# Reviewing a nanobody interface on NifZ

The surface that this nanobody covers on NifZ, a bacterial nitrogen fixation protein, combines a stretch of strands with neighbouring loops and the edge of a helix. It presents a mixture of hydrophobic side chains, glycines and charged groups. The binder is a 126-residue VHH that makes most of its contacts through CDR3.

Target sequence: MKISRDSDVIEIDKEPVFDYGQKVRSSKNIRNDGTYRGKEIGEILVKKGDIGYVTSIGTFLQQFYIYGVDFYEQGNVVGMKAKELEPIEEESHA

Starting binder: EVQLQASGGGLVQAGGSLRLSCAASGRTSNIDDIAWFRQAPGKEREFVTAIEWSDGKTSYTDSVKGRFTISRDNAKNTVYLEMNSLKPEDTAVYYCATHNRIPGVTGIRAEFYQYWGQGTQVTVSS

Structure prediction before any mutation:
Amino acid sequence: MKISRDSDVIEIDKEPVFDYGQKVRSSKNIRNDGTYRGKEIGEILVKKGDIGYVTSIGTFLQQFYIYGVDFYEQGNVVGMKAKELEPIEEESHA
Amino acid sequence: EVQLQASGGGLVQAGGSLRLSCAASGRTSNIDDIAWFRQAPGKEREFVTAIEWSDGKTSYTDSVKGRFTISRDNAKNTVYLEMNSLKPEDTAVYYCATHNRIPGVTGIRAEFYQYWGQGTQVTVSS
């Protein structure tokens, strides 16, 4: 029996594609569907193009990674899938 | 692993009241919140209300504000949903759900809820 569409793709057999502290850009608009405490339902949490840093890495069961990303412009730390993020080349700083 | 048991649904007249319960068991020390979702026939599952496990902060969808109250009993690992002034449009299967805490993260959308109770039917007749 199949489970959800996202669970058809097992990601956690591999290393996370983003590391702690990595600078990333959101590829999606995310609105509060009610599950983000302290914000109004429907309020923008993340705009496409918003920049953030990976602050935590969790898992959804044994299927895929959930990246906690601090989108400092909005002041929100939001859980994101890898496919909702794009890397920004800032791994080496002077 | 966390198991959730939702109960308390039933048939009620418009204007009536019901109290739903969601009892949590298993490794509940690591969960972030307990939320209620509902799904009416032919519609997408929608958020109704949630209560933070650690500090008790609550949130509500607009259509239930002032009519529904979520609360928790920490000693029983149980969350209650008191539904008052019920309307026919509140008719749905109600689900409670939770997810494991990810440090620092408070905005993880419904699709990231990992543990779901069985639904309990609420039917509000006009």

Residues are numbered sequentially along each chain, without an antibody numbering scheme. All structures and binding effects here come from computation, and none has been measured. Each candidate is built on the baseline, the best design so far, and compared with it.

## CDR3 along the strands and nearby loops

Gln114Glu is predicted to enhance affinity. The binder's Gln114 packs against target Phe60 and Leu61 and hydrogen-bonds to the backbone of Thr59. Glutamate keeps the packing but bonds to the backbone of Leu61 instead, while binder Phe112 loses contact with target Gly79. A carboxylate is a good acceptor for a backbone NH, which may suit this loop. The candidate becomes the baseline.

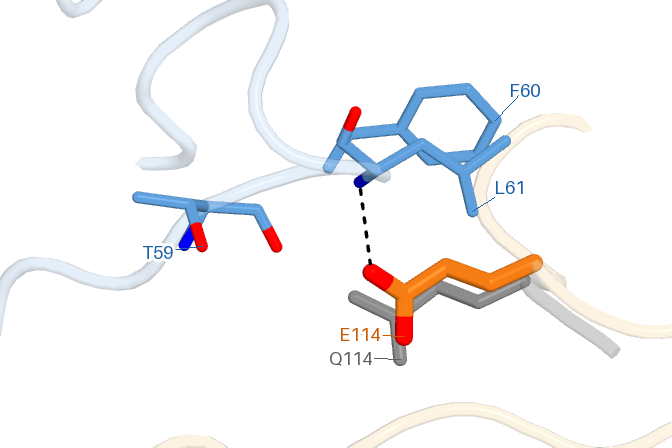
Gln114Glu beside Thr59, Phe60 and Leu61, with the old side chain gray, the new one orange and target residues blue, as in all the close-ups. Only one of the repeated predictions is pictured each time, with dashes for its possible hydrogen bonds; the text counts only contacts that most of the models share.

For Ile102Leu, predicted affinity falls relative to the baseline. Isoleucine lies against Gly58 and Ile66 on the target's strands. Leucine keeps Ile66 but trades Gly58 for Ser56 and Ile57, and binder Val105 gains packing with target Val77 and Val78. The two isomers differ in where they branch, so shape seems to matter more than the extra contacts. Ile102 stays.

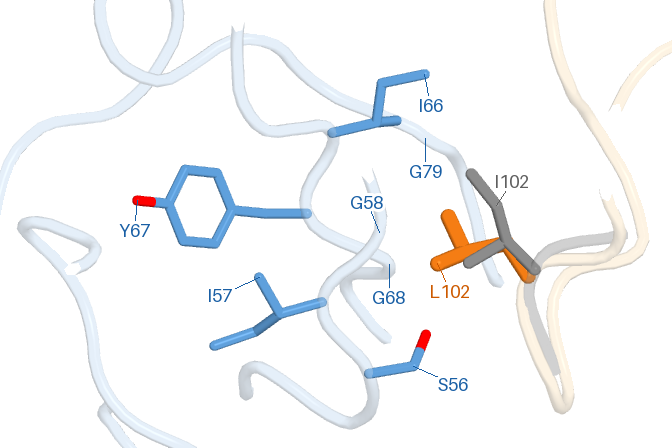
Ile102Leu with target Ser56, Ile57, Gly58 and Ile66.

When Glu111Asp is introduced, modelled binding is essentially unchanged. Binder Glu111 forms a salt bridge with target Lys81 but also sits near the like charge of target Glu84. The shorter aspartate does neither and only grazes target Phe60. Losing an attraction and a repulsion together may cancel out. The baseline keeps Glu111.

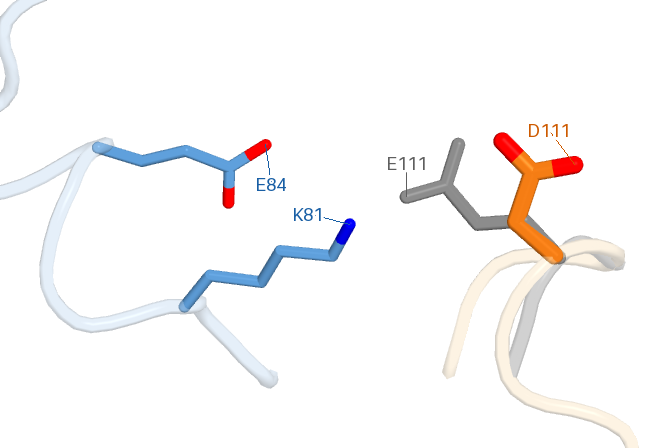
Glu111Asp with target Lys81 and Glu84.

The prediction for Ile108Val + Arg109Thr is that binding is sharply down. In the baseline, binder Ile108 only brushes target Thr35, whereas Arg109 packs against target Ile30, hydrogen-bonds to the backbone of Gly79 and forms a salt bridge with Glu84. The candidate has no reliable bound structure, so its contacts are unknown. Threonine lacks arginine's reach and charge, making it the likelier cause, but the mutations are not separated. Neither is kept.

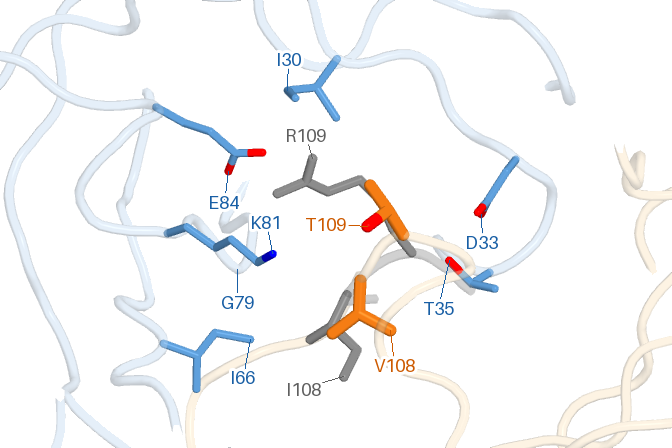
Ile108Val + Arg109Thr with target Ile30, Thr35, Gly79 and Glu84.

The computed verdict on Arg101Glu + Glu114Gln is worse binding. Binder position 101 makes no lasting target contact with either side chain, and Gln114 returns its hydrogen bond from target Leu61 to Thr59. Elsewhere, binder Asp33 loses a salt bridge with target Arg37, binder Ile102 leaves target Gly58, and binder Asp62 is no longer near the like charge of target Glu40. The result agrees with the earlier preference for Glu114, though the charge reversal at 101 may contribute indirectly. Both mutations are dropped.

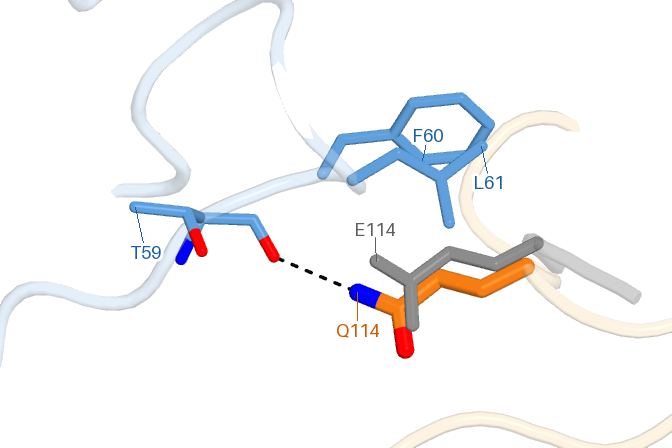
Glu114Gln with target Thr59, Phe60 and Leu61.

## Around the target's Asp33 to Arg37 loop

Thr106Pro is flagged for higher predicted affinity. Binder Thr106 packs against and hydrogen-bonds to target Tyr36, and has a backbone hydrogen bond to Arg37. Proline gives up the bond to Tyr36, keeps the other contacts and adds a main-chain-to-main-chain bond with Arg37. Its ring restricts the backbone, which plausibly holds CDR3 in a shape that matches the target loop. Pro106 joins the baseline.

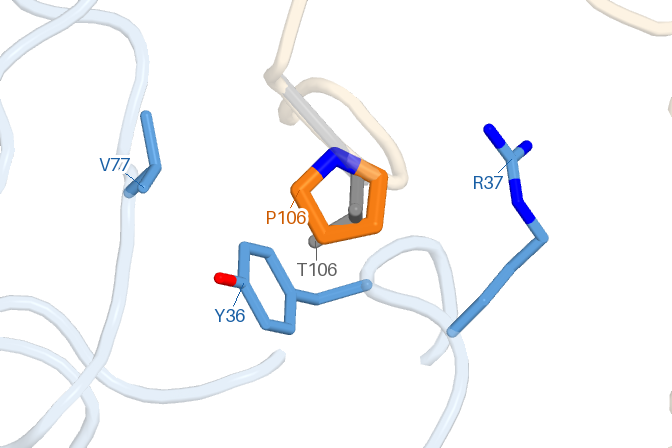
Thr106Pro with target Tyr36, Arg37 and Val77.

Ile108Leu + Ala110Met is classed as affinity-enhancing in the model. By now binder Ile108 has a backbone hydrogen bond to target Thr35 and packs against Ile66, and leucine does the same. Methionine likewise keeps alanine's backbone bond to target Asp33. Binder Pro106 loses a backbone bond to target Arg37, although the main-chain pairing remains. These contacts do not explain the gain, and neither mutation can be credited alone. Both are carried forward.

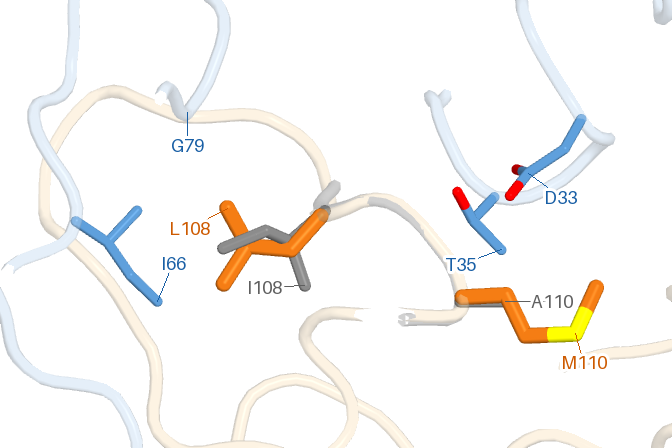
Ile108Leu + Ala110Met with target Asp33, Thr35, Ile66 and Gly79.

With Glu52Lys, expected affinity drops below the baseline. Glu52, in the binder's CDR2, packs against target Arg37 and forms a salt bridge with it. Lysine keeps only the packing. Arg37 also loses its salt bridge with binder Asp32 and its main-chain bond with binder Pro106. A positive charge beside this arginine appears to disturb the surrounding network, and Glu52 is retained.

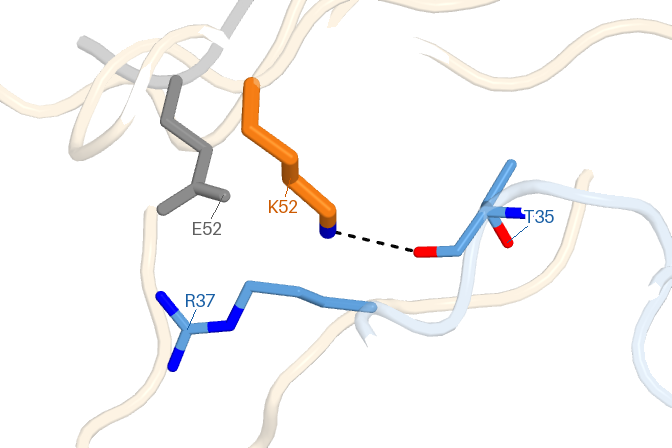
Glu52Lys with target Thr35 and Arg37.

## The Ile66 patch and its borders

Introducing Phe112Arg greatly weakens predicted binding. Binder Phe112 rests against target Phe64, Ile66 and Lys81, and with arginine the model cannot place the binder with confidence. A likely reason is that a charged group is costly to bury on this largely hydrophobic patch, particularly a positive one next to a lysine. The mutation is discarded.

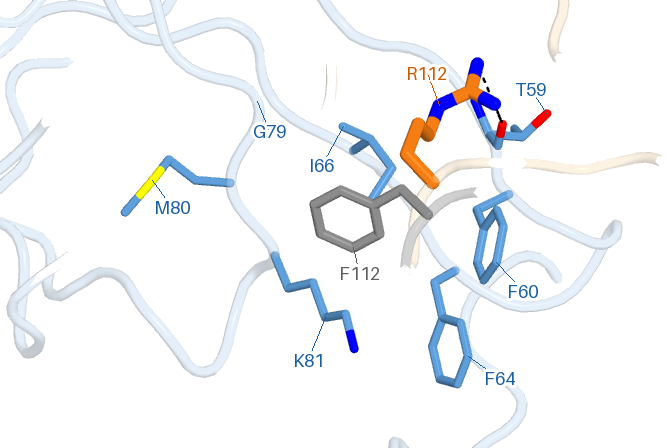
Phe112Arg with target Phe64, Ile66 and Lys81.

For Pro106Leu, the computed call is that binding is down. Leucine preserves proline's packing against target Tyr36 and its main-chain bond with Arg37, and even restores the additional backbone bond to Arg37. The contacts therefore do not account for the decline. Since proline outperforms both threonine and leucine, its backbone restraint is the more plausible advantage, and it stays.

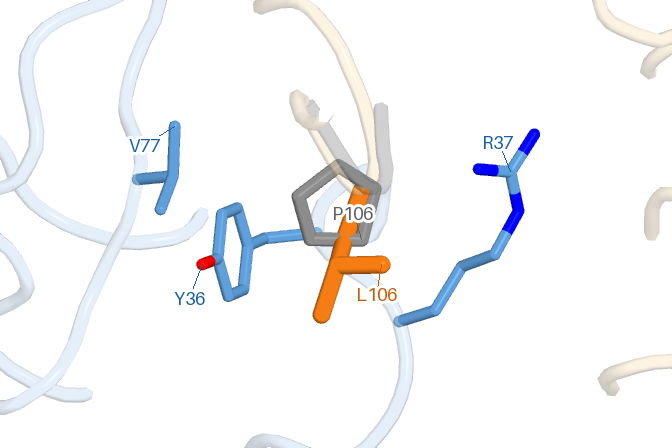
Pro106Leu with target Tyr36, Arg37 and Val77.

The modelled verdict on Ile102Ser is much worse binding. Isoleucine covers target Gly58 and Ile66, while the small, polar serine holds no consistent contact. Binder Phe112 gains target Gly79, but target Arg37 loses its salt bridge with binder Asp32 and its main-chain bond with binder Pro106. Removing this hydrophobic support seems to loosen the interface well beyond the mutated site. The baseline is unchanged.

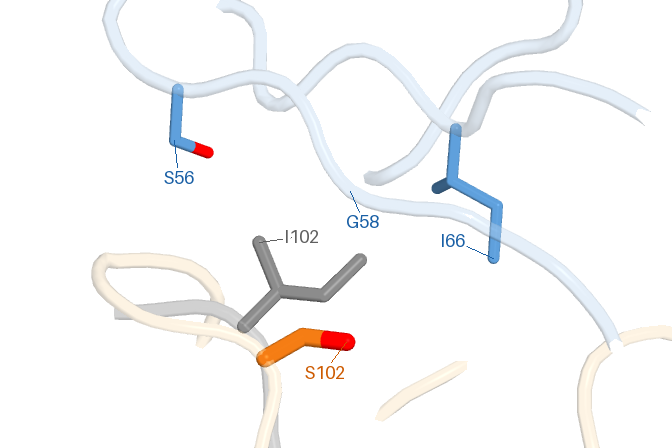
Ile102Ser with target Ser56, Gly58 and Ile66.

Val105Ile registers as roughly flat in predicted affinity. Binder Val105 makes only glancing contact with target Arg37, Ser56, Gly68 and Val77 to Gly79. Isoleucine packs against Gly68, and binder Pro106 regains a backbone bond to target Arg37. There seems to be room for an extra carbon but little reward for it, so Val105 remains.

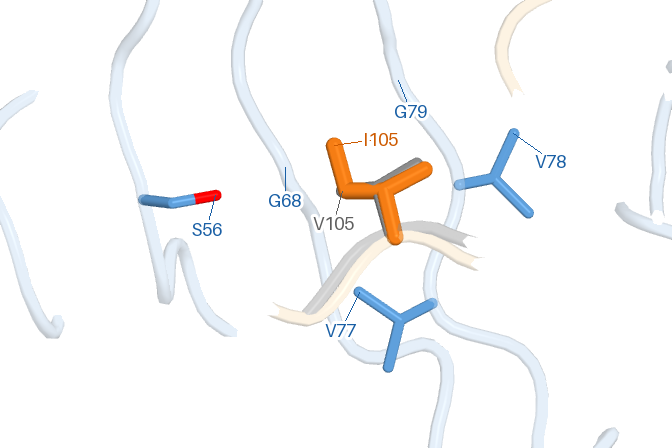
Val105Ile with target Ser56, Gly68, Val77, Val78 and Gly79.

Phe112Leu is predicted to preserve affinity. Leucine packs against the same target residues as phenylalanine: Phe64, Ile66 and Lys81. Taken with the arginine result, this suggests that the site needs hydrophobic bulk but not necessarily an aromatic ring. With no clear gain, the baseline keeps Phe112.

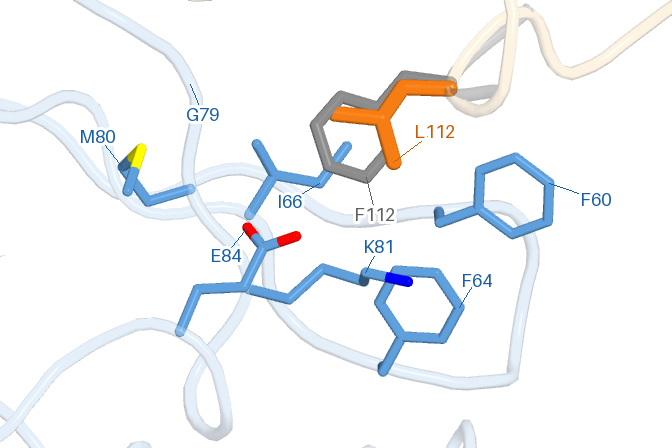
Phe112Leu with target Phe64, Ile66 and Lys81.

For Ile102Val + Glu114Leu, computed affinity falls steeply. Valine loses isoleucine's packing against target Gly58 and Ile66, making only light contact with Ser56 and Ile66. Leucine at 114 still packs against target Phe60 and Leu61, but its side chain cannot hydrogen-bond, and the bond to Leu61 disappears. Binder Tyr115 also leaves Leu61. Binder Val105 and Phe112 gain target Val78 and Gly79, respectively, which evidently does not compensate. Either mutation could drive the loss, and neither is kept.

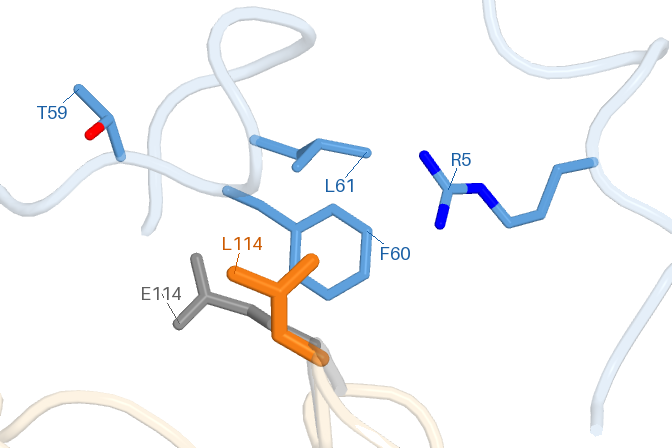
Glu114Leu with target Thr59, Phe60 and Leu61.

When Arg109Ser + Phe112Glu is introduced, predicted binding is severely weakened. No dependable bound arrangement emerges. Serine is too short and uncharged to reproduce arginine's contacts with target Ile30, Gly79 and Glu84, and glutamate would put a charge where phenylalanine meets target Phe64, Ile66 and Lys81. Both are plausible causes, and this candidate cannot distinguish them. It is set aside.

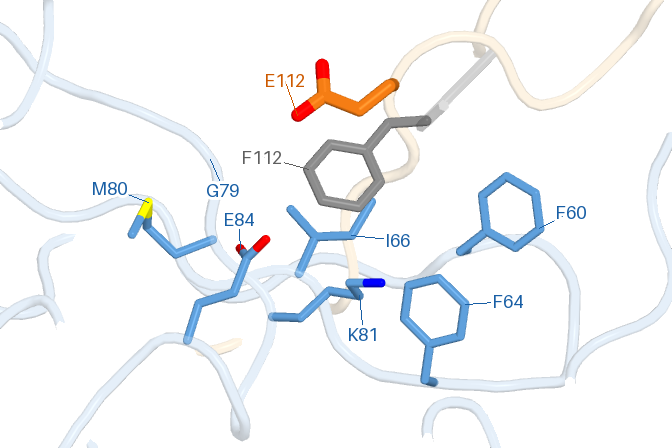
Phe112Glu, laid onto the earlier design's pose, with target Phe64, Ile66, Lys81 and Glu84.

The prediction for Asp33Glu + Leu108Ile in the binder is that binding is down. CDR1 position 33 keeps its salt bridge with target Arg37. Isoleucine at 108 keeps the backbone bond to target Thr35 but loses leucine's packing against Ile66, while binder Pro106 regains a backbone bond to Arg37. The lost packing may matter, although isoleucine reaches Ile66 in an earlier baseline and the longer acid at 33 could also be responsible. Asp33 and Leu108 stay.

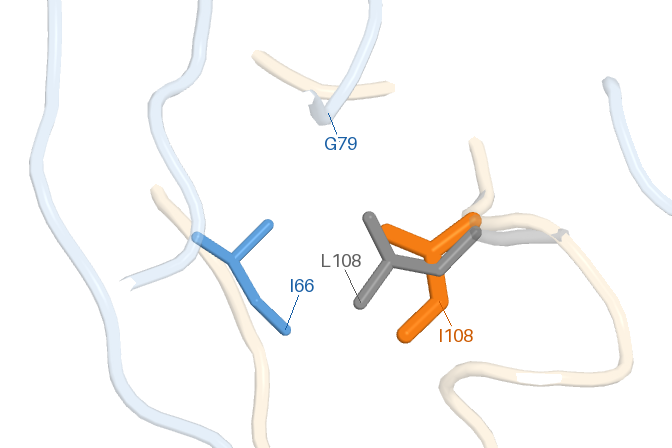
Leu108Ile with target Ile66 and Gly79.

The computed verdict on Ile102Trp is weaker binding. Tryptophan keeps target Gly58 and Ile66, adds packing with Ser56 and Ile57, and hydrogen-bonds to Ser56. Binder Val105, Pro106 and Phe112 also gain contacts with target Val77, Arg37 and Gly79, respectively. However, binder Pro103 loses its backbone bond to target Ser56, and binder Leu108 comes off Ile66. The large ring appears to make its contacts at its neighbours' expense, so Ile102 is retained.

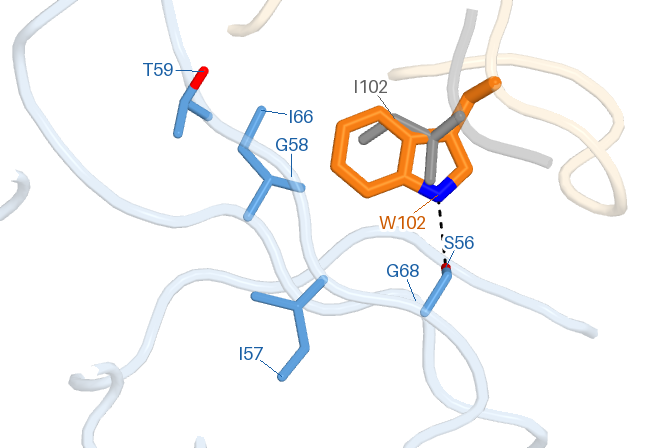
Ile102Trp with target Ser56, Ile57, Gly58 and Ile66.

## The whole interface

The best design is the baseline established by Ile108Leu + Ala110Met, and it carries Thr106Pro + Ile108Leu + Ala110Met + Gln114Glu relative to the start. It is predicted to bind far better than the starting nanobody, with a confidently modelled interface.

Final binder: EVQLQASGGGLVQAGGSLRLSCAASGRTSNIDDIAWFRQAPGKEREFVTAIEWSDGKTSYTDSVKGRFTISRDNAKNTVYLEMNSLKPEDTAVYYCATHNRIPGVPGLRMEFYEYWGQGTQVTVSS

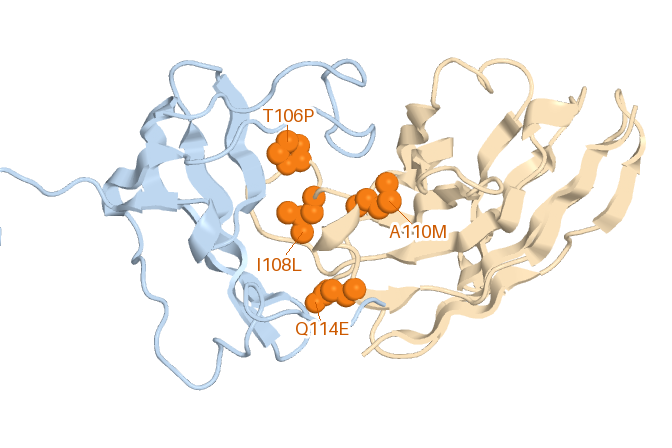
The final complex, with the target pale blue, the binder pale orange and the side chains that differ from the start as orange spheres.

## What this surface of NifZ wants

The predictions favor well-fitted hydrophobic side chains around target Ile66. Binder position 102 is demanding: isoleucine beats leucine, tryptophan and especially serine. Position 112 accepts phenylalanine or leucine, while both candidates that put a charge there fare very poorly. Leu108 also covers this patch and is favored together with Met110, though their separate contributions are unknown.

At the polar borders, the predictions favor acidic partners for target Arg37, supplied by binder Asp32, Asp33 and Glu52, and proline at 106 against the same loop. Glutamate at 114 suits the backbone of target Leu61. Binder Arg109, which links target Ile30, Gly79 and Glu84, looks worth preserving, although it is only ever replaced alongside another mutation. Binder positions 105 and 111 tolerate the conservative changes tried.

The changes to avoid, on these predictions, are a positive charge at binder position 52, a charge at 112, a different size or shape at 102, loss of the proline at 106 and probably a short side chain at 109. Added contacts alone are a poor guide here, since several candidates gain them and are still predicted to bind less well.